# Editing a minibinder against dTDP-4-dehydrorhamnose 3,5-epimerase

The target is a bacterial dTDP-4-dehydrorhamnose 3,5-epimerase.

Target sequence: MKVVNMNICDIKLIQPSIIKDPRGFFYENYHKEKLEKQGLHIQIKQENMSRSSQGTLRGLHYQFAPYEQAKWVHVTHGHIFDVAVDIRPESSTYGQWVGVHLSDENRQVLVIPEGFAHGFYVLSPTADVVYKCSELYHPESEGAIRWNDPTLNIQWPLLDGPVQVSDKDRVAGFFHP

Starting binder: MSPADRALVERLRRGEPLPNLVLAGRRDADGRPVQDITYDDERTTVTLPEAEGTRIWAQVAAR

All structures here are computed, so every effect on binding is a prediction and not a measurement.

## A24F

Binder A24, in the first strand, rests against target N7 and V98. What happens if it becomes phenylalanine?

The variant scores far below its parent, the starting design, and has no reliable placement on the target. The ring may be too bulky for a site that suits a methyl group.

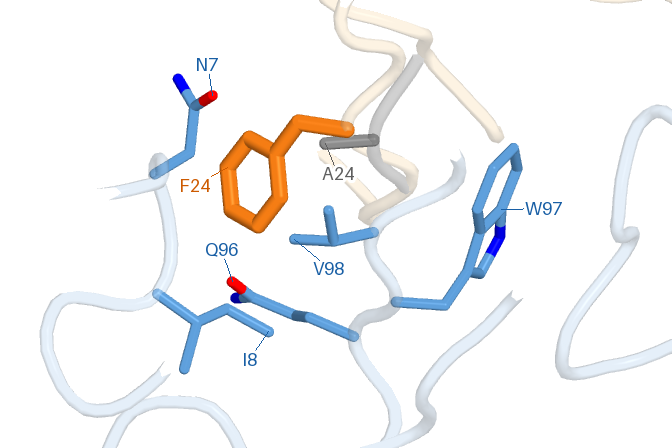
A24F near target N7, I8, Q96, W97 and V98, with the old side chain gray, the new one orange and target residues blue. In every panel, a dashed line is a polar contact in that particular model; only those that persist from model to model count as bonds in the text.

## A24Q+R43F

Binder A24 touches target N7 and V98, while binder R43, in the third strand, hydrogen-bonds to the backbone of target N5. How do glutamine and phenylalanine fare in their places?

The pair comes out far behind in the prediction, with no dependable pose. Crowding at position 24 or the missing arginine could be responsible.

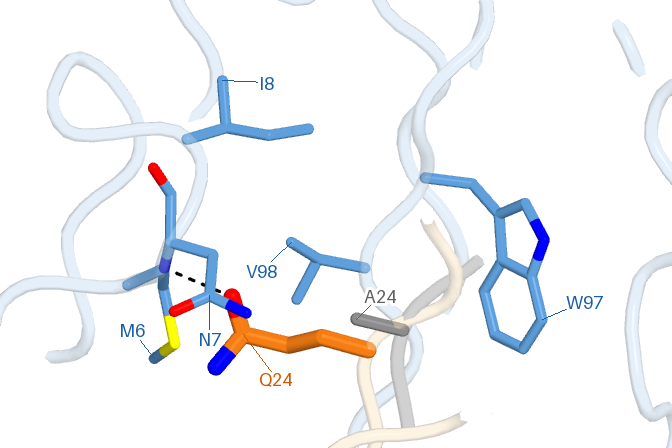
A24Q with target M6, N7, I8, W97 and V98.

## P19G

Binder P19 lies in a loop and makes no lasting target contact. Does glycine here matter?

The edit is predicted to be helpful, and this variant becomes the parent. G19 has no steady contact either, but binder D36 gains a hydrogen bond to target N7. A more flexible loop may let the strands that follow it settle against the target.

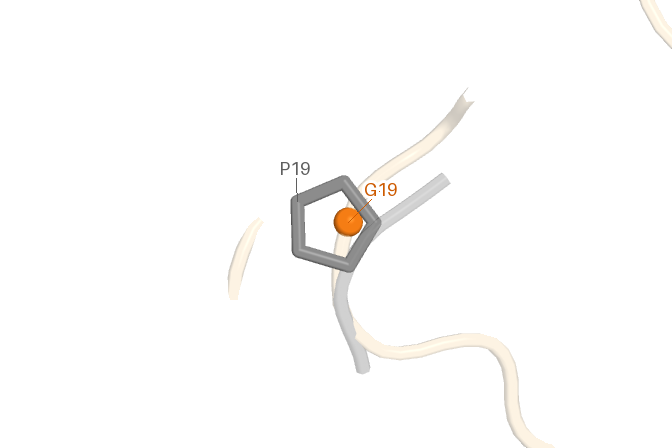
P19G, with no target residue near enough to draw.

## G25R

Binder G25, in the first strand, forms a backbone hydrogen bond with the backbone of target W97. What does adding an arginine side chain do?

The modelled interaction gets much weaker, and no clear pose emerges. Strand pairing brings the chains close together, probably leaving too little room for arginine.

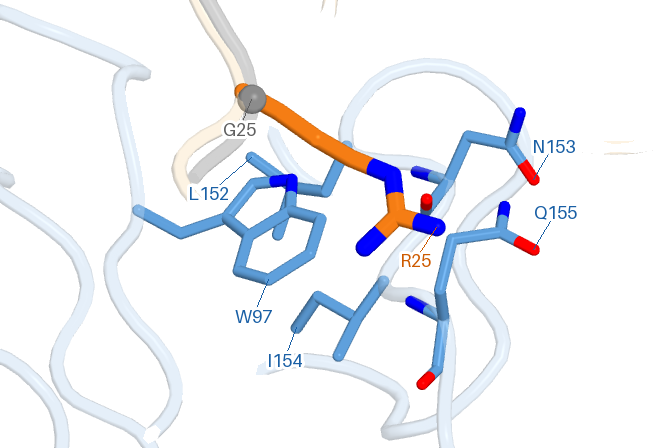
G25R laid onto the parent's pose, with target W97, L152, N153, I154 and Q155.

## E42H+E50Y

The binder's loop residue E42 touches target V4 and hydrogen-bonds to target Q15. Binder E50, in the second helix, lies against target N153 and hydrogen-bonds to it. What if both become aromatic?

The variant scores below the parent. H42 touches target V4 and M6, Y50 meets target N153 and hydrogen-bonds to target Q155, and binder D41 gains a salt bridge with target K2. However, binder D36 and T54 lose their hydrogen bonds to target N7 and N153, and binder W57 leaves target Q155. The losses seem to outweigh the gains, though neither edit can be blamed alone.

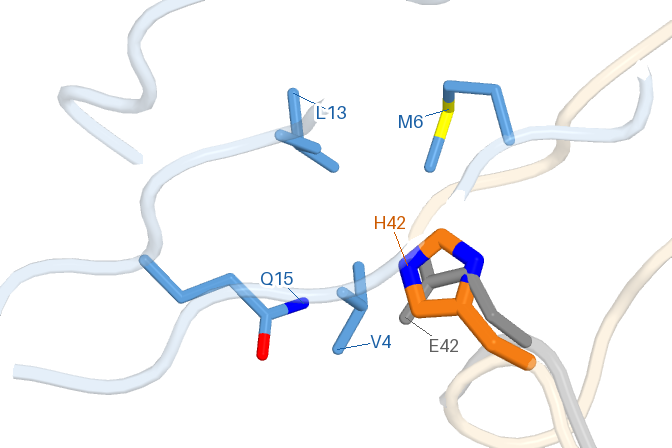
E42H with target V4, M6, L13 and Q15.

## L18K

Binder L18, in the first helix, has no steady contact with the target. How does lysine do here?

On its own, the edit is predicted to be very harmful, leaving the binder's placement uncertain. The contacts do not explain why.

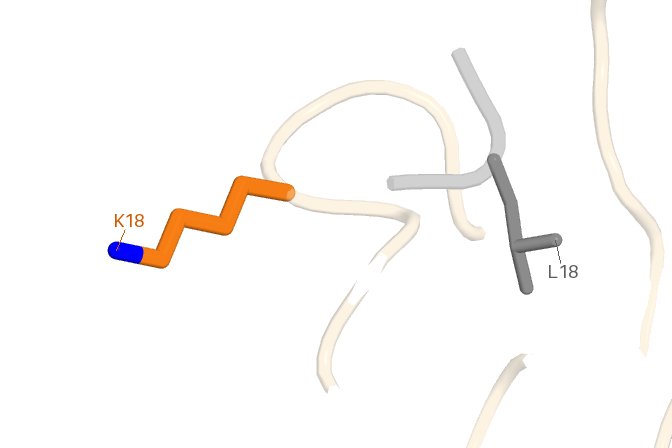
L18K laid onto the parent's pose, with no target residue close enough to show.

## N20T

The binder's loop residue N20 only grazes target Q108 in this parent. What follows from a change to threonine?

The variant comes out far behind in the prediction and finds no convincing pose. Asparagine can adopt turn shapes that branched threonine disfavors, so the cause may be loop geometry.

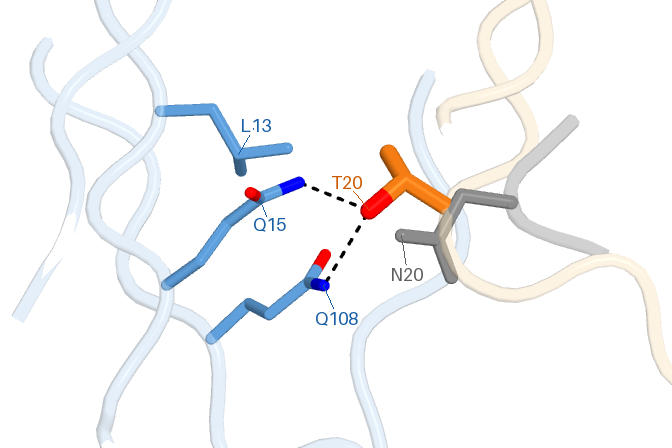
N20T with target L13, Q15 and Q108.

## L21R

Binder L21, in the first strand, brushes target G99, V100 and H101. What does the longer, charged arginine bring?

The modelled interaction becomes far weaker, with no reliable pose. Despite its light contact, leucine may supply nonpolar packing that positions the strand.

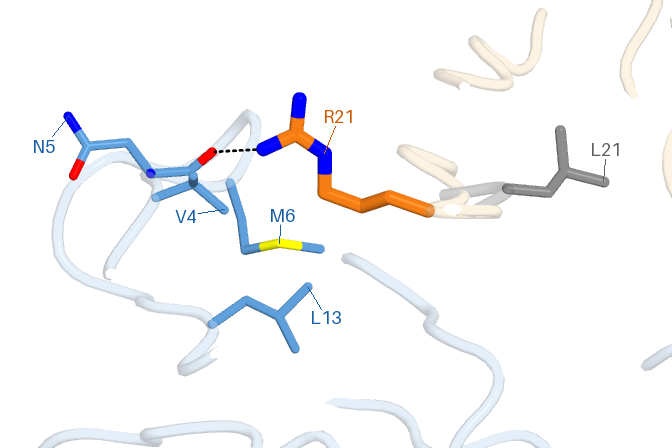
L21R with target V4, N5, M6 and L13.

## A24K

Binder A24 sits against target N7 and V98. How does a flexible lysine compare?

It scores far below the parent and cannot be placed with confidence. Aromatic, polar and charged replacements have all appeared in poor variants, which points to size as the likely problem.

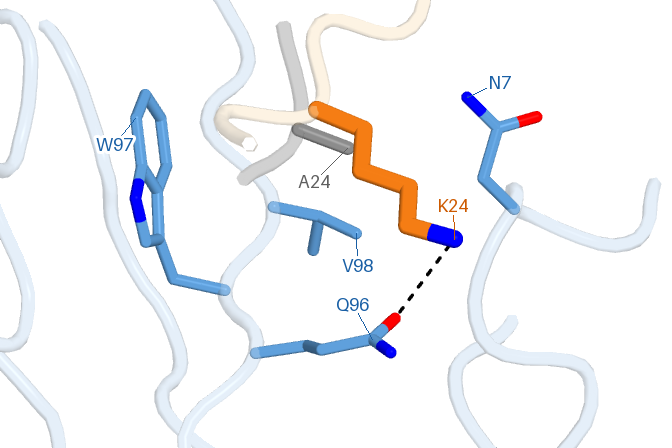
A24K with target N7, Q96, W97 and V98.

## L23D

Binder L23, in the first strand, nestles against target F81 and W97, and its backbone pairs with target G99. What is the effect of aspartate?

The edit is predicted to be very harmful, and the pose becomes uncertain. A short, charged side chain probably cannot cover these aromatic rings as leucine does, and burying it would mean stripping away its water.

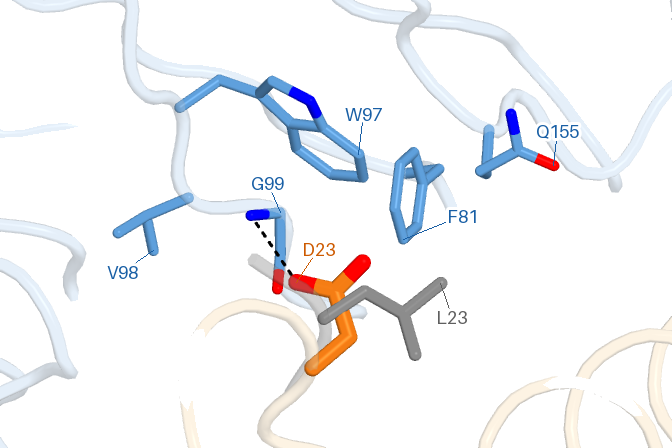
L23D with target F81, W97, V98, G99 and Q155.

## L18K+A61R

Binder L18 makes no lasting target contact, and binder A61, in the second helix, just reaches target L158. What do lysine and arginine do together?

The variant comes out ahead in the prediction, and both edits pass into the parent. K18 still has no steady contact, while R61 hydrogen-bonds to target Q155 and the backbone of target W156. Binder E42 loses its bond to target Q15, and binder E50 its packing against target N153.

L18K alone does badly on the same parent, so the credit goes to A61R, probably because arginine reaches polar groups that alanine cannot.

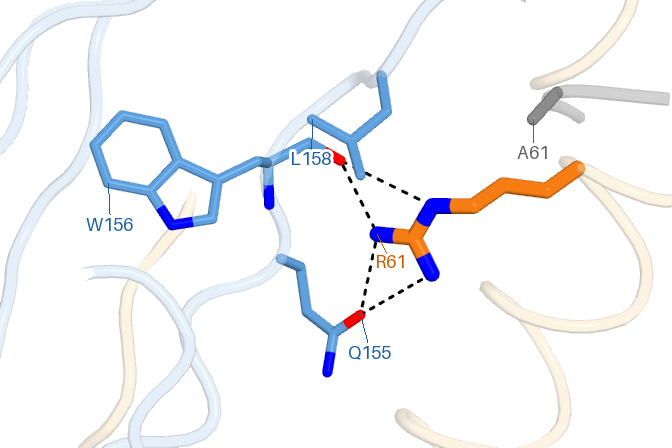
A61R with target Q155, W156 and L158.

## P17R+G25R

Binder P17, in the first helix, has no steady target contact, while binder G25 pairs with the backbone of target W97. What if both become arginine?

The variant scores far below the parent and lacks a trustworthy pose. G25R could account for this, given its result alone, so the effect of P17R remains unknown.

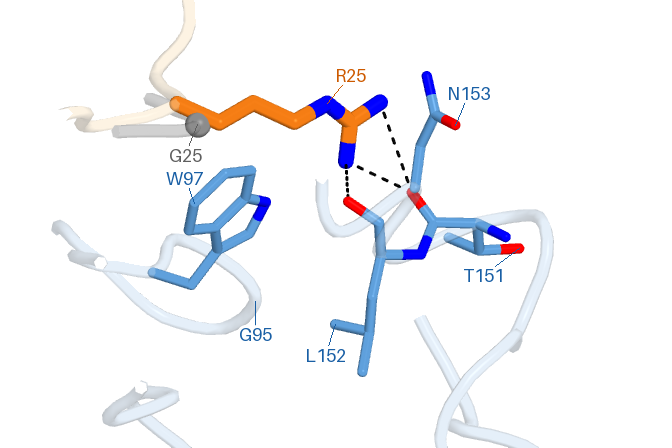
G25R with target G95, W97, T151, L152 and N153.

## A24F revisited

Binder A24 still touches target N7 and V98. How does phenylalanine fare in the current parent?

The modelled interaction again gets much weaker. This time there is a pose, with F24 against target N7, I8 and Q96. Binder D36 and T38 lose hydrogen bonds to target N7, and binder T54 loses its bond to target N153. Making room for the ring appears to disturb polar contacts elsewhere.

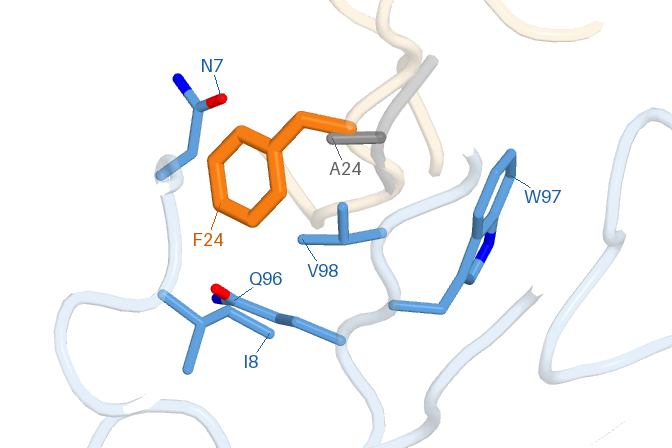
A24F with target N7, I8, Q96, W97 and V98.

## L12I

Binder L12, in the first helix, makes no persistent contact with the target. Does its isomer isoleucine change anything?

The variant falls far behind in the prediction. I12 has no steady contact either, while binder E50 regains packing against target N153 and binder T38 loses its bond to target N7. These changes hardly explain so large a drop. Branching nearer the backbone might upset the binder's own packing.

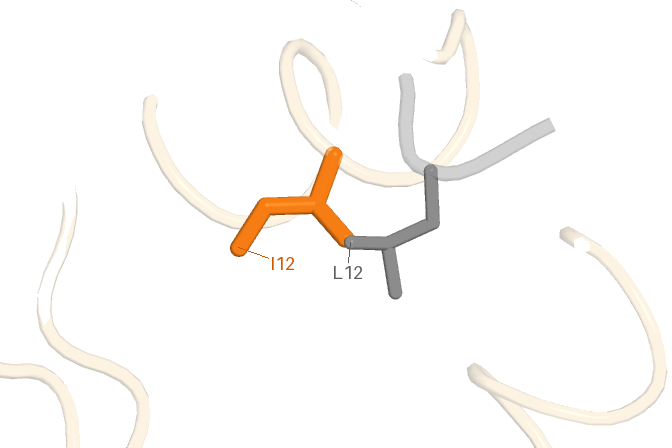
L12I, with no target residue within drawing range.

## G25R revisited

Binder G25 keeps its backbone bond to target W97. What does arginine alone do in a parent carrying K18 and R61?

It is predicted to be very harmful, with no settled pose. The added contacts of R61 apparently cannot offset crowding at the paired strand.

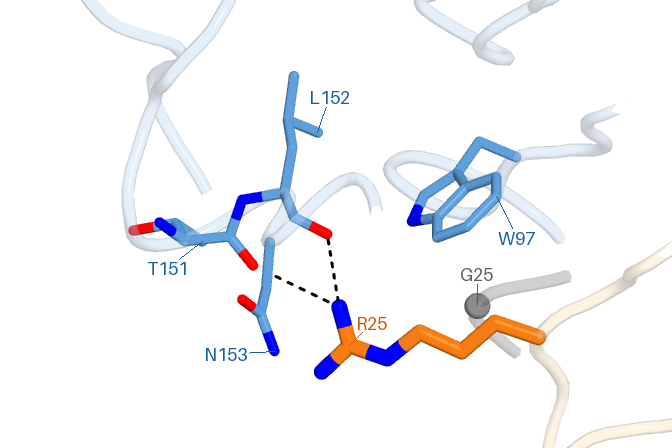
G25R with target W97, T151, L152 and N153.

## D5E

Binder D5, in the first helix, has no regular target contact. What comes of lengthening it to glutamate?

The variant scores above the parent and replaces it. E5 makes no steady contact, but binder R61 now lies against target P157, while binder T38 loses its bond to target N7. Glutamate favors helices more than aspartate does, so the benefit may come through the binder's fold.

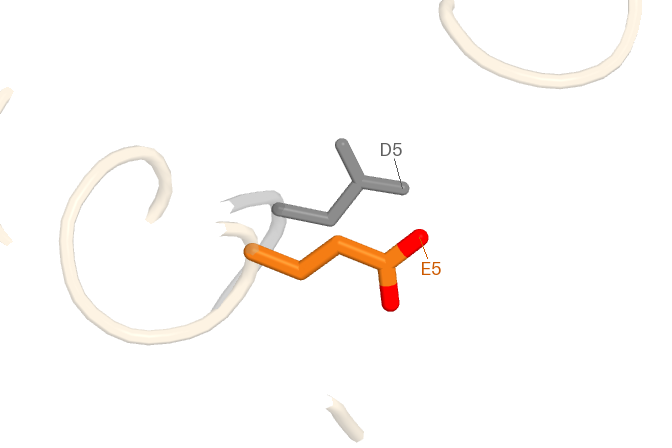
D5E, with no target residue close enough to appear.

## W57S+R61V

In the binder's second helix, W57 leans on target Q155, and R61 touches target P157 and hydrogen-bonds to the backbones of target Q155 and W156. How do smaller side chains perform?

The modelled interaction is far weaker, and the binder shifts. S57 has no steady contact, and V61 touches target L123 and P157. Binder V22, D40 and E50 gain contacts with target M6, Q15 and Q155, respectively, while binder E16, D36 and T54 lose theirs with target P157, N7 and N153. The two large side chains probably help anchor the helix, though their contributions are not separated here.

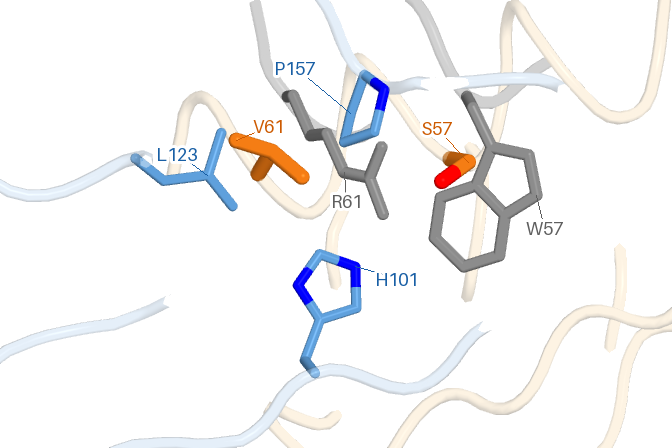
W57S+R61V with target H101, L123 and P157, the parent laid onto the new pose.

## Q35I

Binder Q35, in the second strand, rests against target Q155. What happens with nonpolar isoleucine?

The variant comes out far behind in the prediction. I35 touches both W97 and Q155 of the target, but binder E16 leaves target P157, binder T54 loses its bond to target N153, and binder R61 loses its bond to the backbone of target Q155. The branched side chain may nudge the helices away from this target loop.

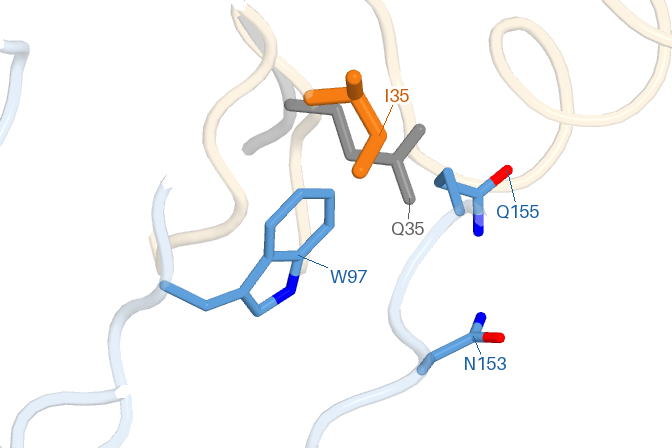
Q35I with target W97, N153 and Q155.

## G25R on another parent

Binder G25 remains paired with the backbone of target W97. How does arginine fare with E5 in place?

Once more the variant scores far below the parent, without a reliable pose. The same result across different parents suggests a local shortage of space.

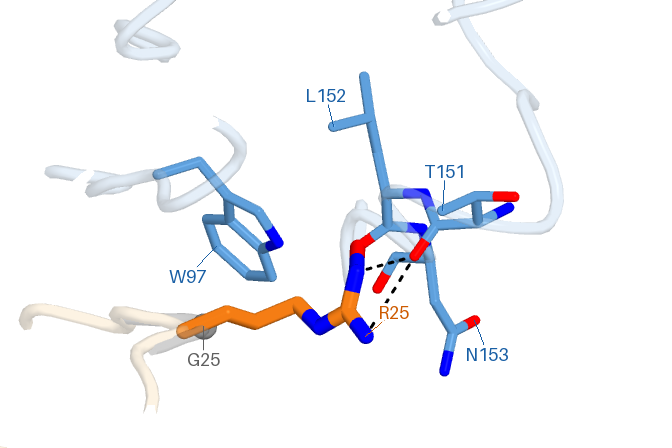
G25R beside target W97, T151, L152 and N153.

## D5E+L18K+P19G+A61R

The best design overall carries these four edits. It comes out far ahead of the start in the prediction, and its interface is modelled with confidence.

Final binder: MSPAERALVERLRRGEPKGNLVLAGRRDADGRPVQDITYDDERTTVTLPEAEGTRIWAQVRAR

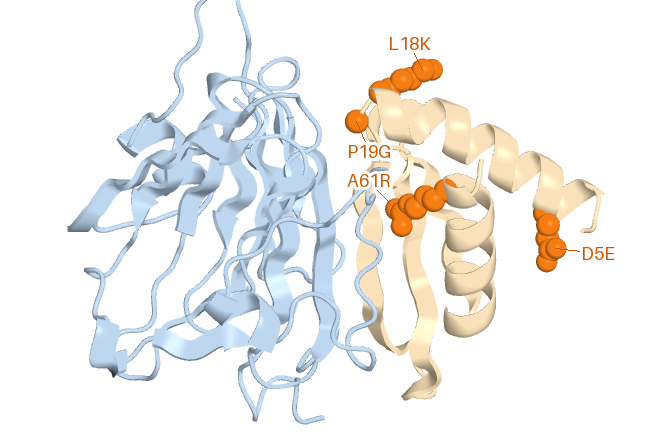
The final complex, with the target pale blue, the binder pale orange and side chains that differ from the start as orange spheres.

## What this target wants from a binder

The predictions favor a binder strand paired with the target's, with binder L23 and G25 making backbone hydrogen bonds to target G99 and W97. They favor nonpolar leucine at 23 against target F81 and W97, small alanine at 24 beside target N7 and V98, and glycine at 25. Nearby, binder R26 touches target Q96, and binder D36 hydrogen-bonds to target N7.

Along the target loop from N153 to P157, the predictions favor long or hydrogen-bonding side chains. Arginine at binder position 61 reaches the backbones of target Q155 and W156 and joins binder E16 against target P157. Binder E50 and T54 bond to target N153, while binder Q35 and W57 lie against target Q155. Away from the interface, glycine at binder position 19 and glutamate at 5 are favored, probably for their effects on the fold.

In the binder, the predictions disfavor bulk at 24, arginine at 21 or 25, aspartate at 23, and shrinking 57 and 61 together. They also count against the modest-looking L12I, N20T and Q35I, the pair E42H+E50Y, and L18K without A61R. Several poorly scoring variants gain contacts, so each new contact needs weighing against those lost elsewhere.